# Mutations in a helical minibinder against a DUF4115 domain

A protein surface of short strands and loops, rich in polar and charged side chains, poses a difficult chemical problem. Its groups are already well served by water, and a binder must repay the cost of displacing that water with complementary shape and chemistry. The target here, a DUF4115 domain-containing protein from the Bacillus cereus group, presented such a surface. Every structure and binding effect described below was predicted by computation, and none was measured.

Target sequence: VKKAENSPLDTKKEEAKAEEPKKEEPKKEEPKKEEQPAQPTGQQEVKVVGTTGKVSTLEIHNNKTLELEIIAKGTSYVDVKDDAGNEILNTTVQDGQTEKRDVSTAKEVRLNIGNATNVEVKLNGQVVAFPLDPEKELHQRLVIKNQGIEQPAQ

Starting binder sequence: QSAWERARELLERELLEMRRREGGKYDLGVYYYEYRQRLKARGLDVSEYADDEEEEDEFYEFFEAA

Predicted complex (target, then binder):
Amino acid sequence: VKKAENSPLDTKKEEAKAEEPKKEEPKKEEPKKEEQPAQPTGQQEVKVVGTTGKVSTLEIHNNKTLELEIIAKGTSYVDVKDDAGNEILNTTVQDGQTEKRDVSTAKEVRLNIGNATNVEVKLNGQVVAFPLDPEKELHQRLVIKNQGIEQPAQ
Amino acid sequence: QSAWERARELLERELLEMRRREGGKYDLGVYYYEYRQRLKARGLDVSEYADDEEEEDEFYEFFEAA
Repeated sequence: VKKAENSPLDTKKEEAKAEEPKKEEPKKEEPKKEEQPAQPTGQQEVKVVGTTGKVSTLEIHNNKTLELEIIAKGTSYVDVKDDAGNEILNTTVQDGQTEKRDVSTAKEVRLNIGNATNVEVKLNGQVVAFPLDPEKELHQRLVIKNQGIEQPAQ
Repeated sequence: QSAWERARELLERELLEMRRREGGKYDLGVYYYEYRQRLKARGLDVSEYADDEEEEDEFYEFFEAA
């Protein structure tokens, strides 16, 4: 089961030891220091604006940046897009998997969660409860509006 | 039917069988994701043929009716 040459498709879910060759220029997308200070959460506010069907609209206020974190406690489909329709994350997450995305420039982030009992959502380190009871509505969609520091009158 | 429609029908049947073998353990979106990945691997991008939300809804309806 080791057809790892170039373009294996279905069986490529197993990891190869790709980090052995040379690590002088490894993927630097992972800084070892995770001491980047999170946005202070004491002033940040997450509000539920409303719910229609399985879609809930939320707002986050008083944040300088926005980091979305998806933490899986079991298997779930996850799709995340911004207000322009750009694909930020589209995958099936598994127990123990965490996905982080910096979405500070998005005006709105749209989450499509296949099983809300298996996923925890954080914004800048703050846990966001699903507005609908996950045990009753496994499939939920969240529209999160990024309001930022100075909210316009509208 | 078009080649896209035939590929779709075959994949839907394969994924339905996979779901039956797995005992309905995972949410339907898991199979929708796999469906999209397998279409892409065949060079068939759903976004060129259907609106994403419409295709997801039709996929879910197919699996619930089966």

In the starting model, a binder loop carrying Tyr26 and Asp27 lay against target Thr75, Tyr77, Gly114 and Asn115. Helix 2 covered target Tyr77 and the strand from Asn90 to Thr92, while helix 3 faced target Lys81, Asn112, His139 and Arg141. Each candidate was made from the running best and compared with it. All mutations were in the binder, and residues of the target are labelled as such.

## The loop and the target-facing helices

The first candidate carried tyrosine in place of Asp27, glutamine in place of Tyr33 and tyrosine in place of Glu56. Asp27 had hydrogen-bonded to the backbone of target Tyr77 and rested against target Gly114 and Asn115. Tyr33, in helix 2, had covered target Tyr77, Asn90 and Thr91, and Glu56, in helix 3, had formed a hydrogen bond with target Asn112 and a salt bridge with target Arg141. For these mutations, predicted binding was much lower. No reliable bound arrangement emerged, and the loss could not be assigned to any one change.

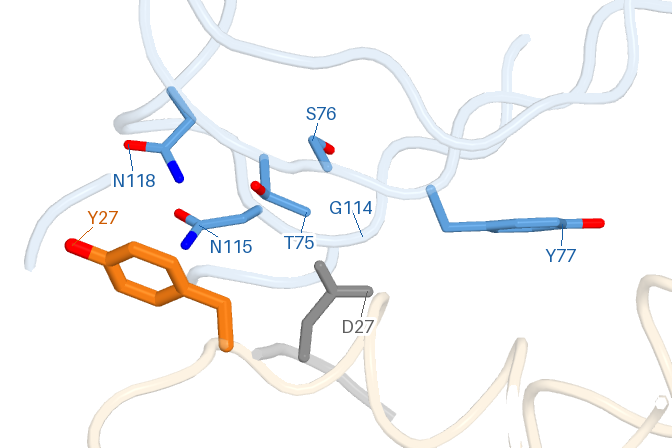
Tyrosine in place of Asp27 is shown near target Tyr77, Gly114 and Asn115, with the old side chain gray, the new one orange and target residues blue. Only one of the repeated predictions is pictured each time, with dashes for its possible hydrogen bonds; some don't hold up in repeat predictions, and the text doesn't count them.

The next candidate had leucine in place of Gly29, serine in place of Tyr33 and alanine in place of Glu56. Gly29, in helix 2, had only grazed target Tyr77, while the other two made the contacts just described. The computed effect on binding was strongly unfavorable, and the binder could not be placed with confidence. Shortening two contact residues may have removed useful interactions, or leucine may have crowded the interface.

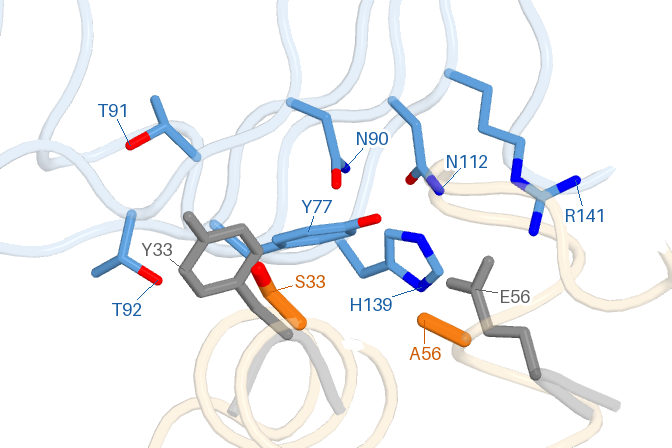
Serine in place of Tyr33 and alanine in place of Glu56 are shown with target Tyr77, Asn90, Asn112 and Arg141.

## Helix positions behind the contact surface

In helix 1, methionine was put in place of Leu15 and leucine in place of Met18, neither of which had consistently touched the target. This variant was predicted to bind better and became the running best. The new side chains also made no lasting target contact, but the binder shifted on the site. Exchanging branched leucine and flexible methionine may have adjusted how the helices packed together.

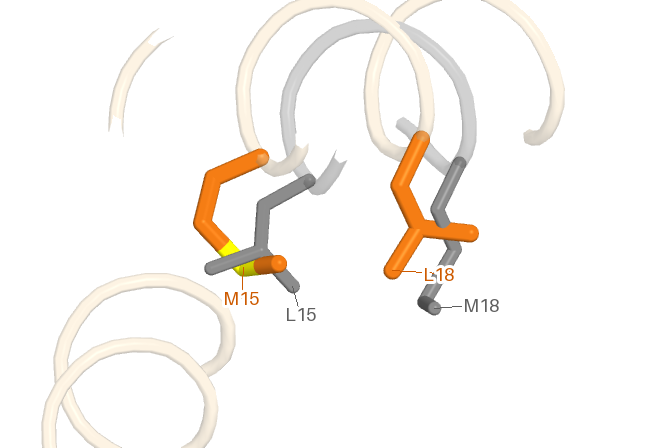
Methionine in place of Leu15 and leucine in place of Met18 are shown, with no target residue close enough to draw.

Aspartate was then put in place of Glu34, a helix 2 residue with no stable target contact. For this mutation, modelled binding fell sharply, and no dependable complex formed. The contacts did not explain the loss, although aspartate is generally less suited to helices than glutamate.

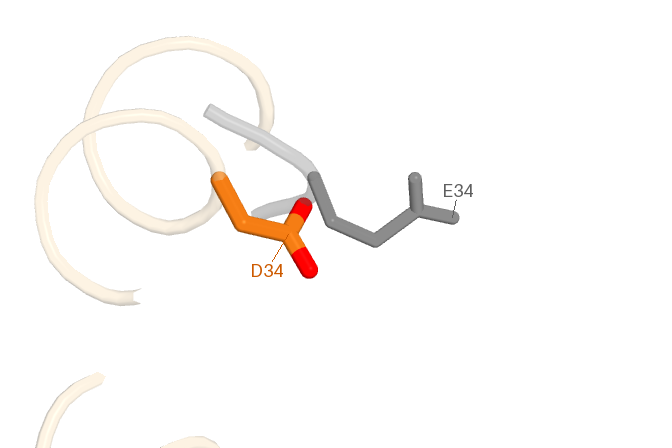
Aspartate in place of Glu34 is shown, with no target residue nearby.

Another candidate combined aspartate in place of Glu34 with arginine in place of Glu17 in helix 1 and alanine in place of Ser47 in a loop. None of the original residues had engaged the target steadily. The predicted effect was again strongly unfavorable. The binder's position was uncertain, and the added mutations evidently did not offset the aspartate.

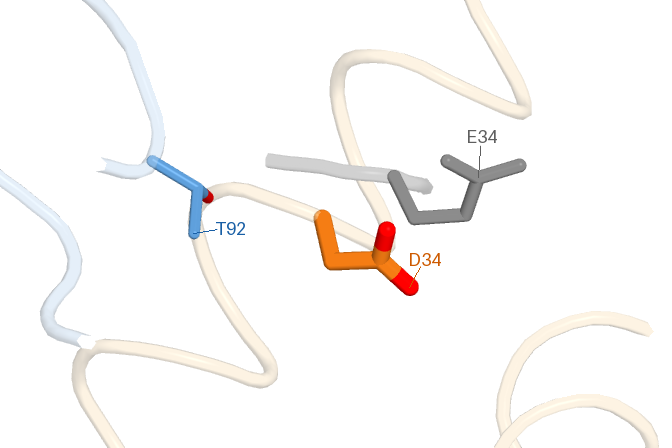
Aspartate in place of Glu34 is shown with target Thr92.

Aspartate in place of Glu34 was next paired with tyrosine in place of Phe62, a helix 3 residue that likewise lacked a persistent target contact. The variant was expected to bind far worse and had no well-defined placement. The aspartate alone could have accounted for this, so little could be learned about the added hydroxyl.

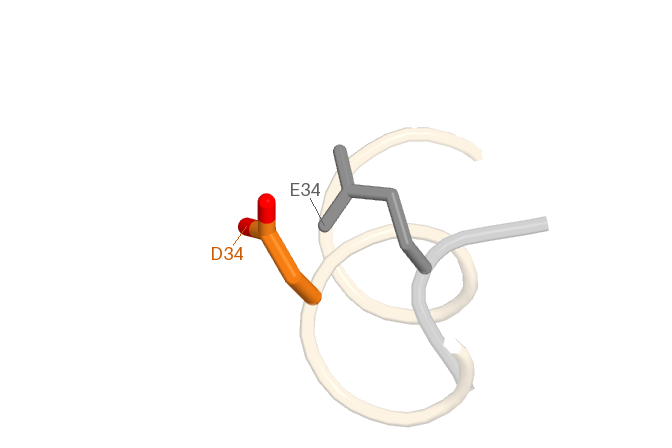
Aspartate in place of Glu34 is shown, with the target too distant to draw.

A further candidate joined aspartate in place of Glu34 to two helix 3 mutations, alanine in place of Glu58 and leucine in place of Phe63. None of these positions had held a steady target contact. For this combination, predicted binding was higher, and all three mutations entered the running best. The new residues gained no regular contact that would explain the result. Alanine favors helices and removed a charge from a very acidic stretch, while leucine may have altered internal packing. Either could have helped accommodate Asp34, but they were not tested separately.

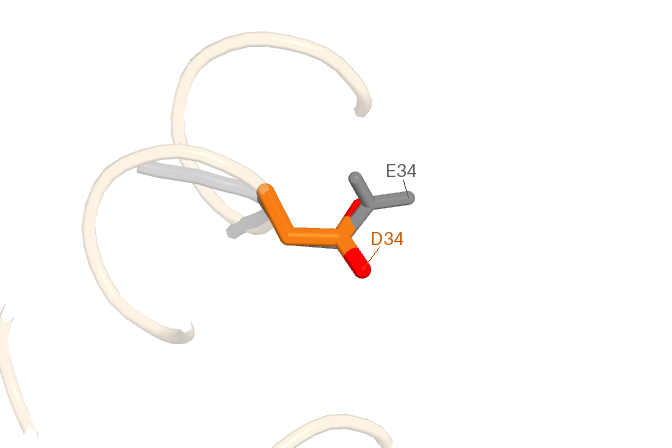
Position 34 is shown with aspartate in place of glutamate and no target residue in range.

## The acidic face of helix 3 and adjoining contacts

The following candidate carried tryptophan in place of Tyr33, glutamine in place of Glu53 and valine in place of Glu56. Tyr33 had lain on target Tyr77, Asn90 and Thr91, Glu53 had just brushed target Arg141, and Glu56 had bonded to target Asn112 and Arg141. The modelled effect was severely unfavorable, with no credible docking. Both the larger ring and the loss of negative charge near the arginine were plausible causes.

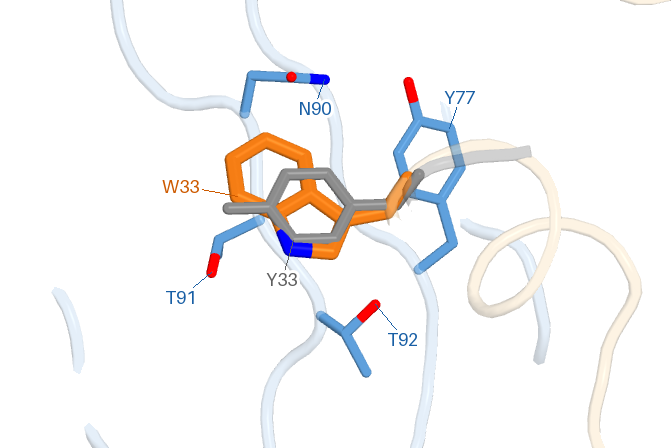
Tryptophan in place of Tyr33 is shown with target Tyr77, Asn90, Thr91 and Thr92.

Arginine in place of Glu56 changed only the residue linking target Asn112 and Arg141. This variant was predicted to bind much worse, and its bound geometry was unresolved. A carboxylate can accept a hydrogen bond from asparagine while pairing with arginine. The replacement probably sacrificed that arrangement and brought positive charges together.

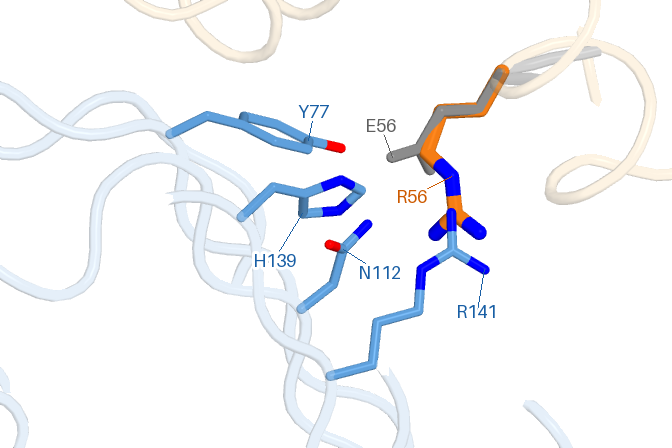
Arginine in place of Glu56 is shown with target Tyr77, Asn112, His139 and Arg141.

Isoleucine was put in place of neighboring Asp57, which in the running best also formed a salt bridge with target Arg141. For this mutation, computed binding was far lower. No trustworthy complex was obtained, suggesting that a hydrocarbon side chain could not stand in for the acid, even with Glu56 still present.

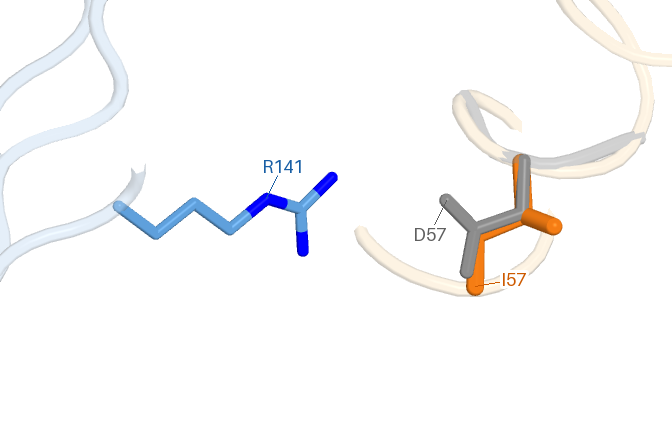
Isoleucine in place of Asp57 is shown beside target Arg141.

One turn farther along helix 3, valine was put in place of Tyr60, which had leaned against target His139. The predicted effect on binding was strongly unfavorable, and the binder had no settled position. Valine was probably too short to replace the ring's contact, and its branching near the backbone may also have weakened the helix.

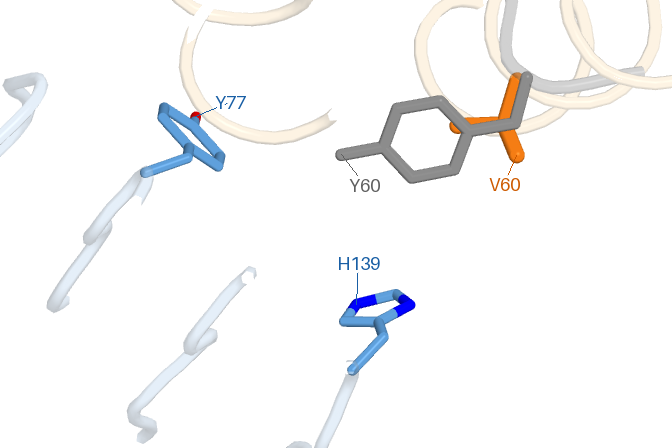
Valine in place of Tyr60 is shown with target Tyr77 and His139.

## Loop contacts together with the helices

Alanine in place of Asp27 was combined with serine in place of Asp52. Asp27 had hydrogen-bonded to the backbone of target Tyr77. Asp52, in helix 3, had paired with target Lys81 while lying near the like charge of target Asp79. The variant was computed to bind far worse and could not be reliably positioned. Any relief of repulsion was apparently outweighed by losing the hydrogen bond, the salt bridge or both.

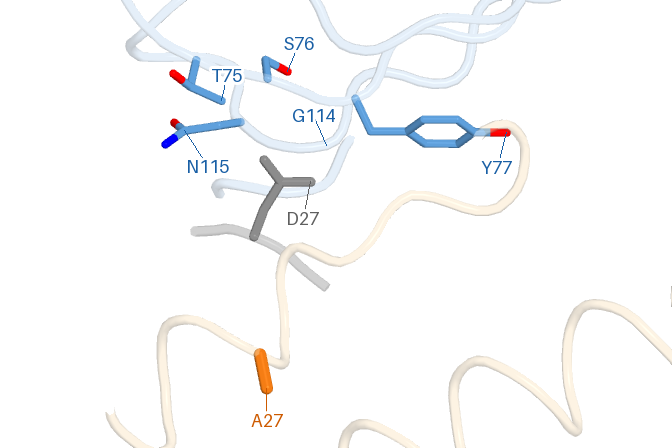
Alanine in place of Asp27 is shown with target Thr75, Tyr77, Gly114 and Asn115.

The next candidate had arginine in place of Tyr26, glutamate in place of Tyr33 and isoleucine in place of Glu56. Tyr26 had rested on target Thr75, Tyr33 on the patch around target Tyr77, and Glu56 had engaged target Asn112 and Arg141. For this set, predicted binding dropped steeply, leaving no convincing interface. Charged groups replaced packing rings and a nonpolar group replaced a paired charge, so any of the mutations could have contributed.

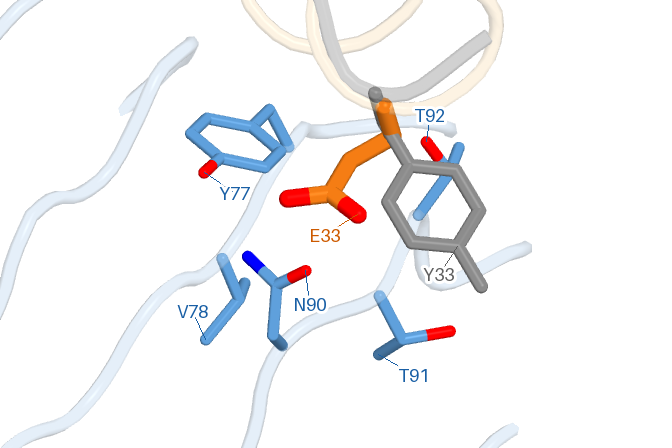
Glutamate in place of Tyr33 is shown with target Tyr77, Val78, Asn90, Thr91 and Thr92.

Glutamate in place of Asp27, asparagine in place of Asp52 and leucine in place of Glu56 were then tried together. The original acids had bonded, respectively, to the target's Tyr77 backbone, its Lys81, and its Asn112 and Arg141. The computed effect was highly unfavorable, and the new contacts could not be established. The longer acid may have fitted the loop poorly, but neutralizing the helix 3 positions was an equally reasonable explanation.

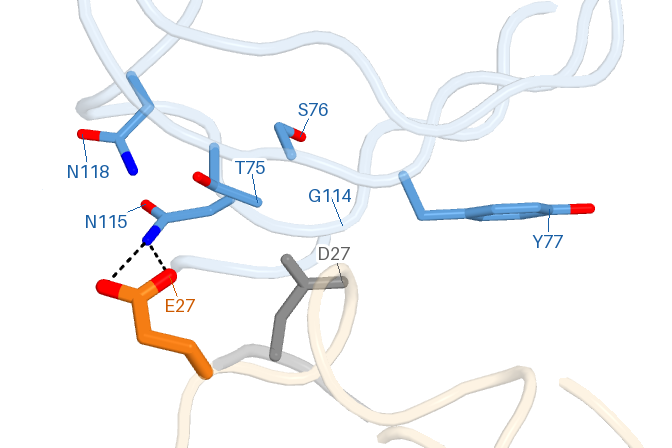
Glutamate in place of Asp27 is shown with target Tyr77, Gly114, Asn115 and Asn118.

## Helix 1 and the surface around target Tyr77

Phenylalanine was put in place of Glu12, a helix 1 residue without a sustained target contact. This variant was predicted to bind better and became the running best. Phe12 made no steady contact either, but binder Arg36, in helix 2, gained a salt bridge with target Glu87. The benefit was therefore probably indirect, perhaps arising from altered packing within the binder.

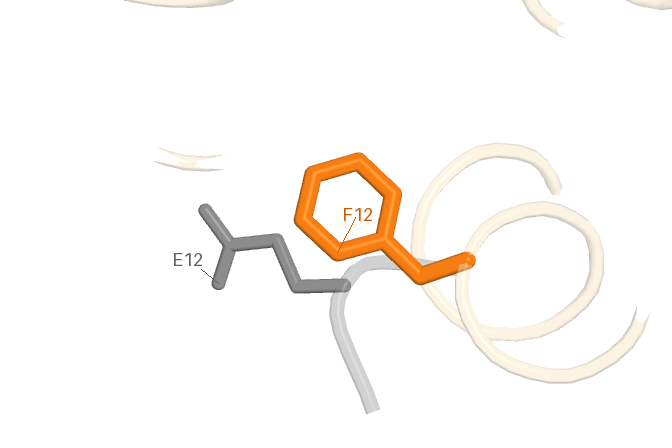
Phenylalanine in place of Glu12 is shown, with no target residue near enough to include.

Leucine was then put in place of Tyr33, the ring covering target Tyr77, Asn90 and Thr91. For this single mutation, modelled binding was much lower. Leu33 touched target Tyr77, Thr91 and Thr92 but not Asn90, and the binder moved. Binder Tyr32 lost its contact with target Tyr77 and binder Arg36 its salt bridge with target Glu87, although binder Asp52 also moved away from that like charge. The flat tyrosine ring appeared to support the alignment of neighboring contacts in a way that leucine did not.

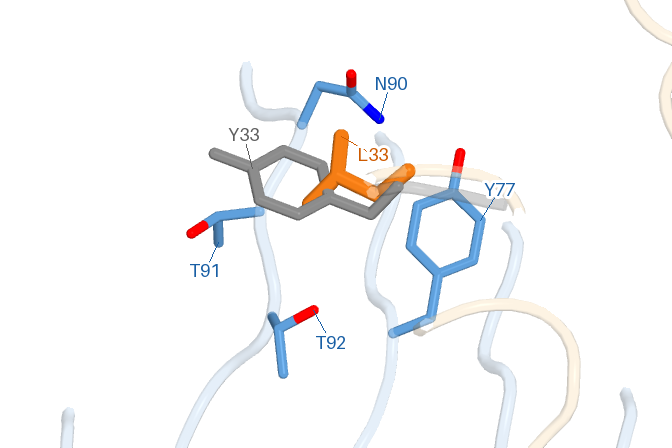
Leucine in place of Tyr33 is shown with target Tyr77, Asn90, Thr91 and Thr92.

Another candidate paired leucine in place of Glu22 with tryptophan in place of Tyr33. Glu22, in helix 1, had no regular target partner, whereas Tyr33 occupied its usual patch. The predicted effect was strongly unfavorable. The binder shifted, Leu22 met target Leu9, and Trp33 kept the contacts with target Tyr77, Asn90 and Thr91 while adding a hydrogen bond to the Asn90 backbone. These added contacts did not explain the loss, and either mutation might have promoted a poorer overall fit.

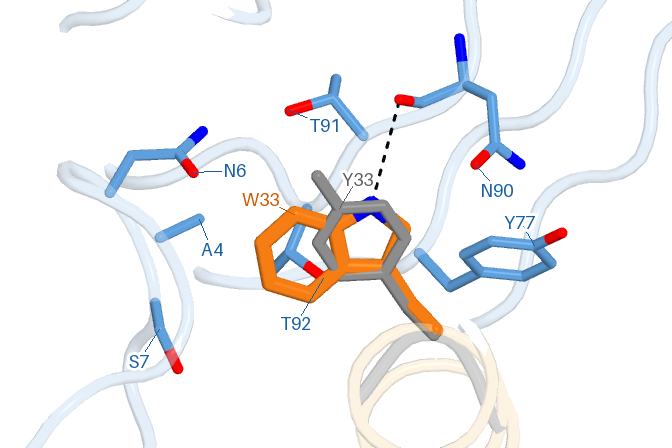
Tryptophan in place of Tyr33 is shown with target Ala4, Asn6, Ser7, Tyr77, Asn90 and Thr91.

Serine in place of Asp27 was combined with threonine in place of Glu56, changing the acids that had bonded to the target's Tyr77 backbone and to its Asn112 and Arg141. The variant was expected to bind far worse, and no clear binding mode emerged. Small hydroxyl side chains can form hydrogen bonds, but they probably lacked the reach or charge needed at one or both positions.

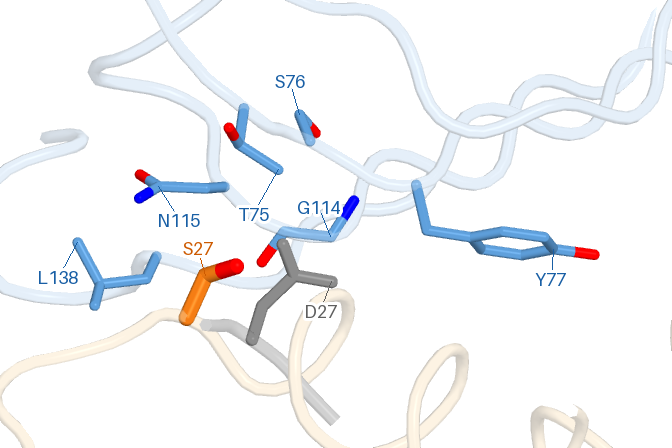
Serine in place of Asp27 is shown with target Tyr77, Gly114, Asn115 and Leu138.

## The interface as a whole

The best design overall was the candidate that introduced phenylalanine in place of Glu12, carrying forward Met15, Leu18, Asp34, Ala58 and Leu63. It was predicted to bind far better than the starting design, with a confidently modelled interface, although none of its mutated residues steadily touched the target.

Final binder sequence: QSAWERARELLFREMLELRRREGGKYDLGVYYYDYRQRLKARGLDVSEYADDEEEEDAFYEFLEAA

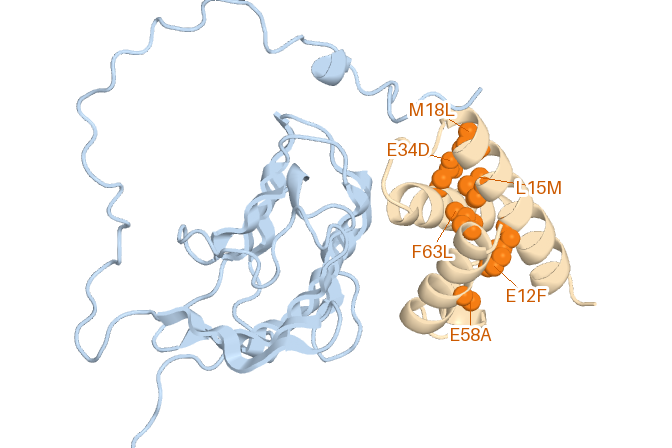
The final complex is shown with the target in pale blue, the binder in pale orange and side chains that differ from the start as orange spheres.

The predictions favored aromatic packing alongside well-placed acids. Binder Tyr33 covered target Tyr77, Asn90 and Thr91, and binder Tyr60 met target His139. Binder Glu56 and Asp57 paired with target Arg141, with Glu56 also hydrogen-bonding to target Asn112. The evidence was clearest at these four positions, where single mutations sharply reduced predicted binding.

The models also supported keeping binder Asp27 against the target's Tyr77 backbone, Asp52 against target Lys81, Glu53 against target Arg141 and Tyr26 against target Thr75, although these were only mutated in combinations. Binder Val30, Tyr32 and Arg36, facing target Thr92, Tyr77 and Glu87 respectively, completed the interface and were never varied.

The predictions disfavored aliphatic replacements for Tyr33 and Tyr60, loss or reversal of negative charge near target Arg141, and Asp34 without the accompanying Ala58 and Leu63. They favored preserving the contact residues while adjusting the helices that supported them.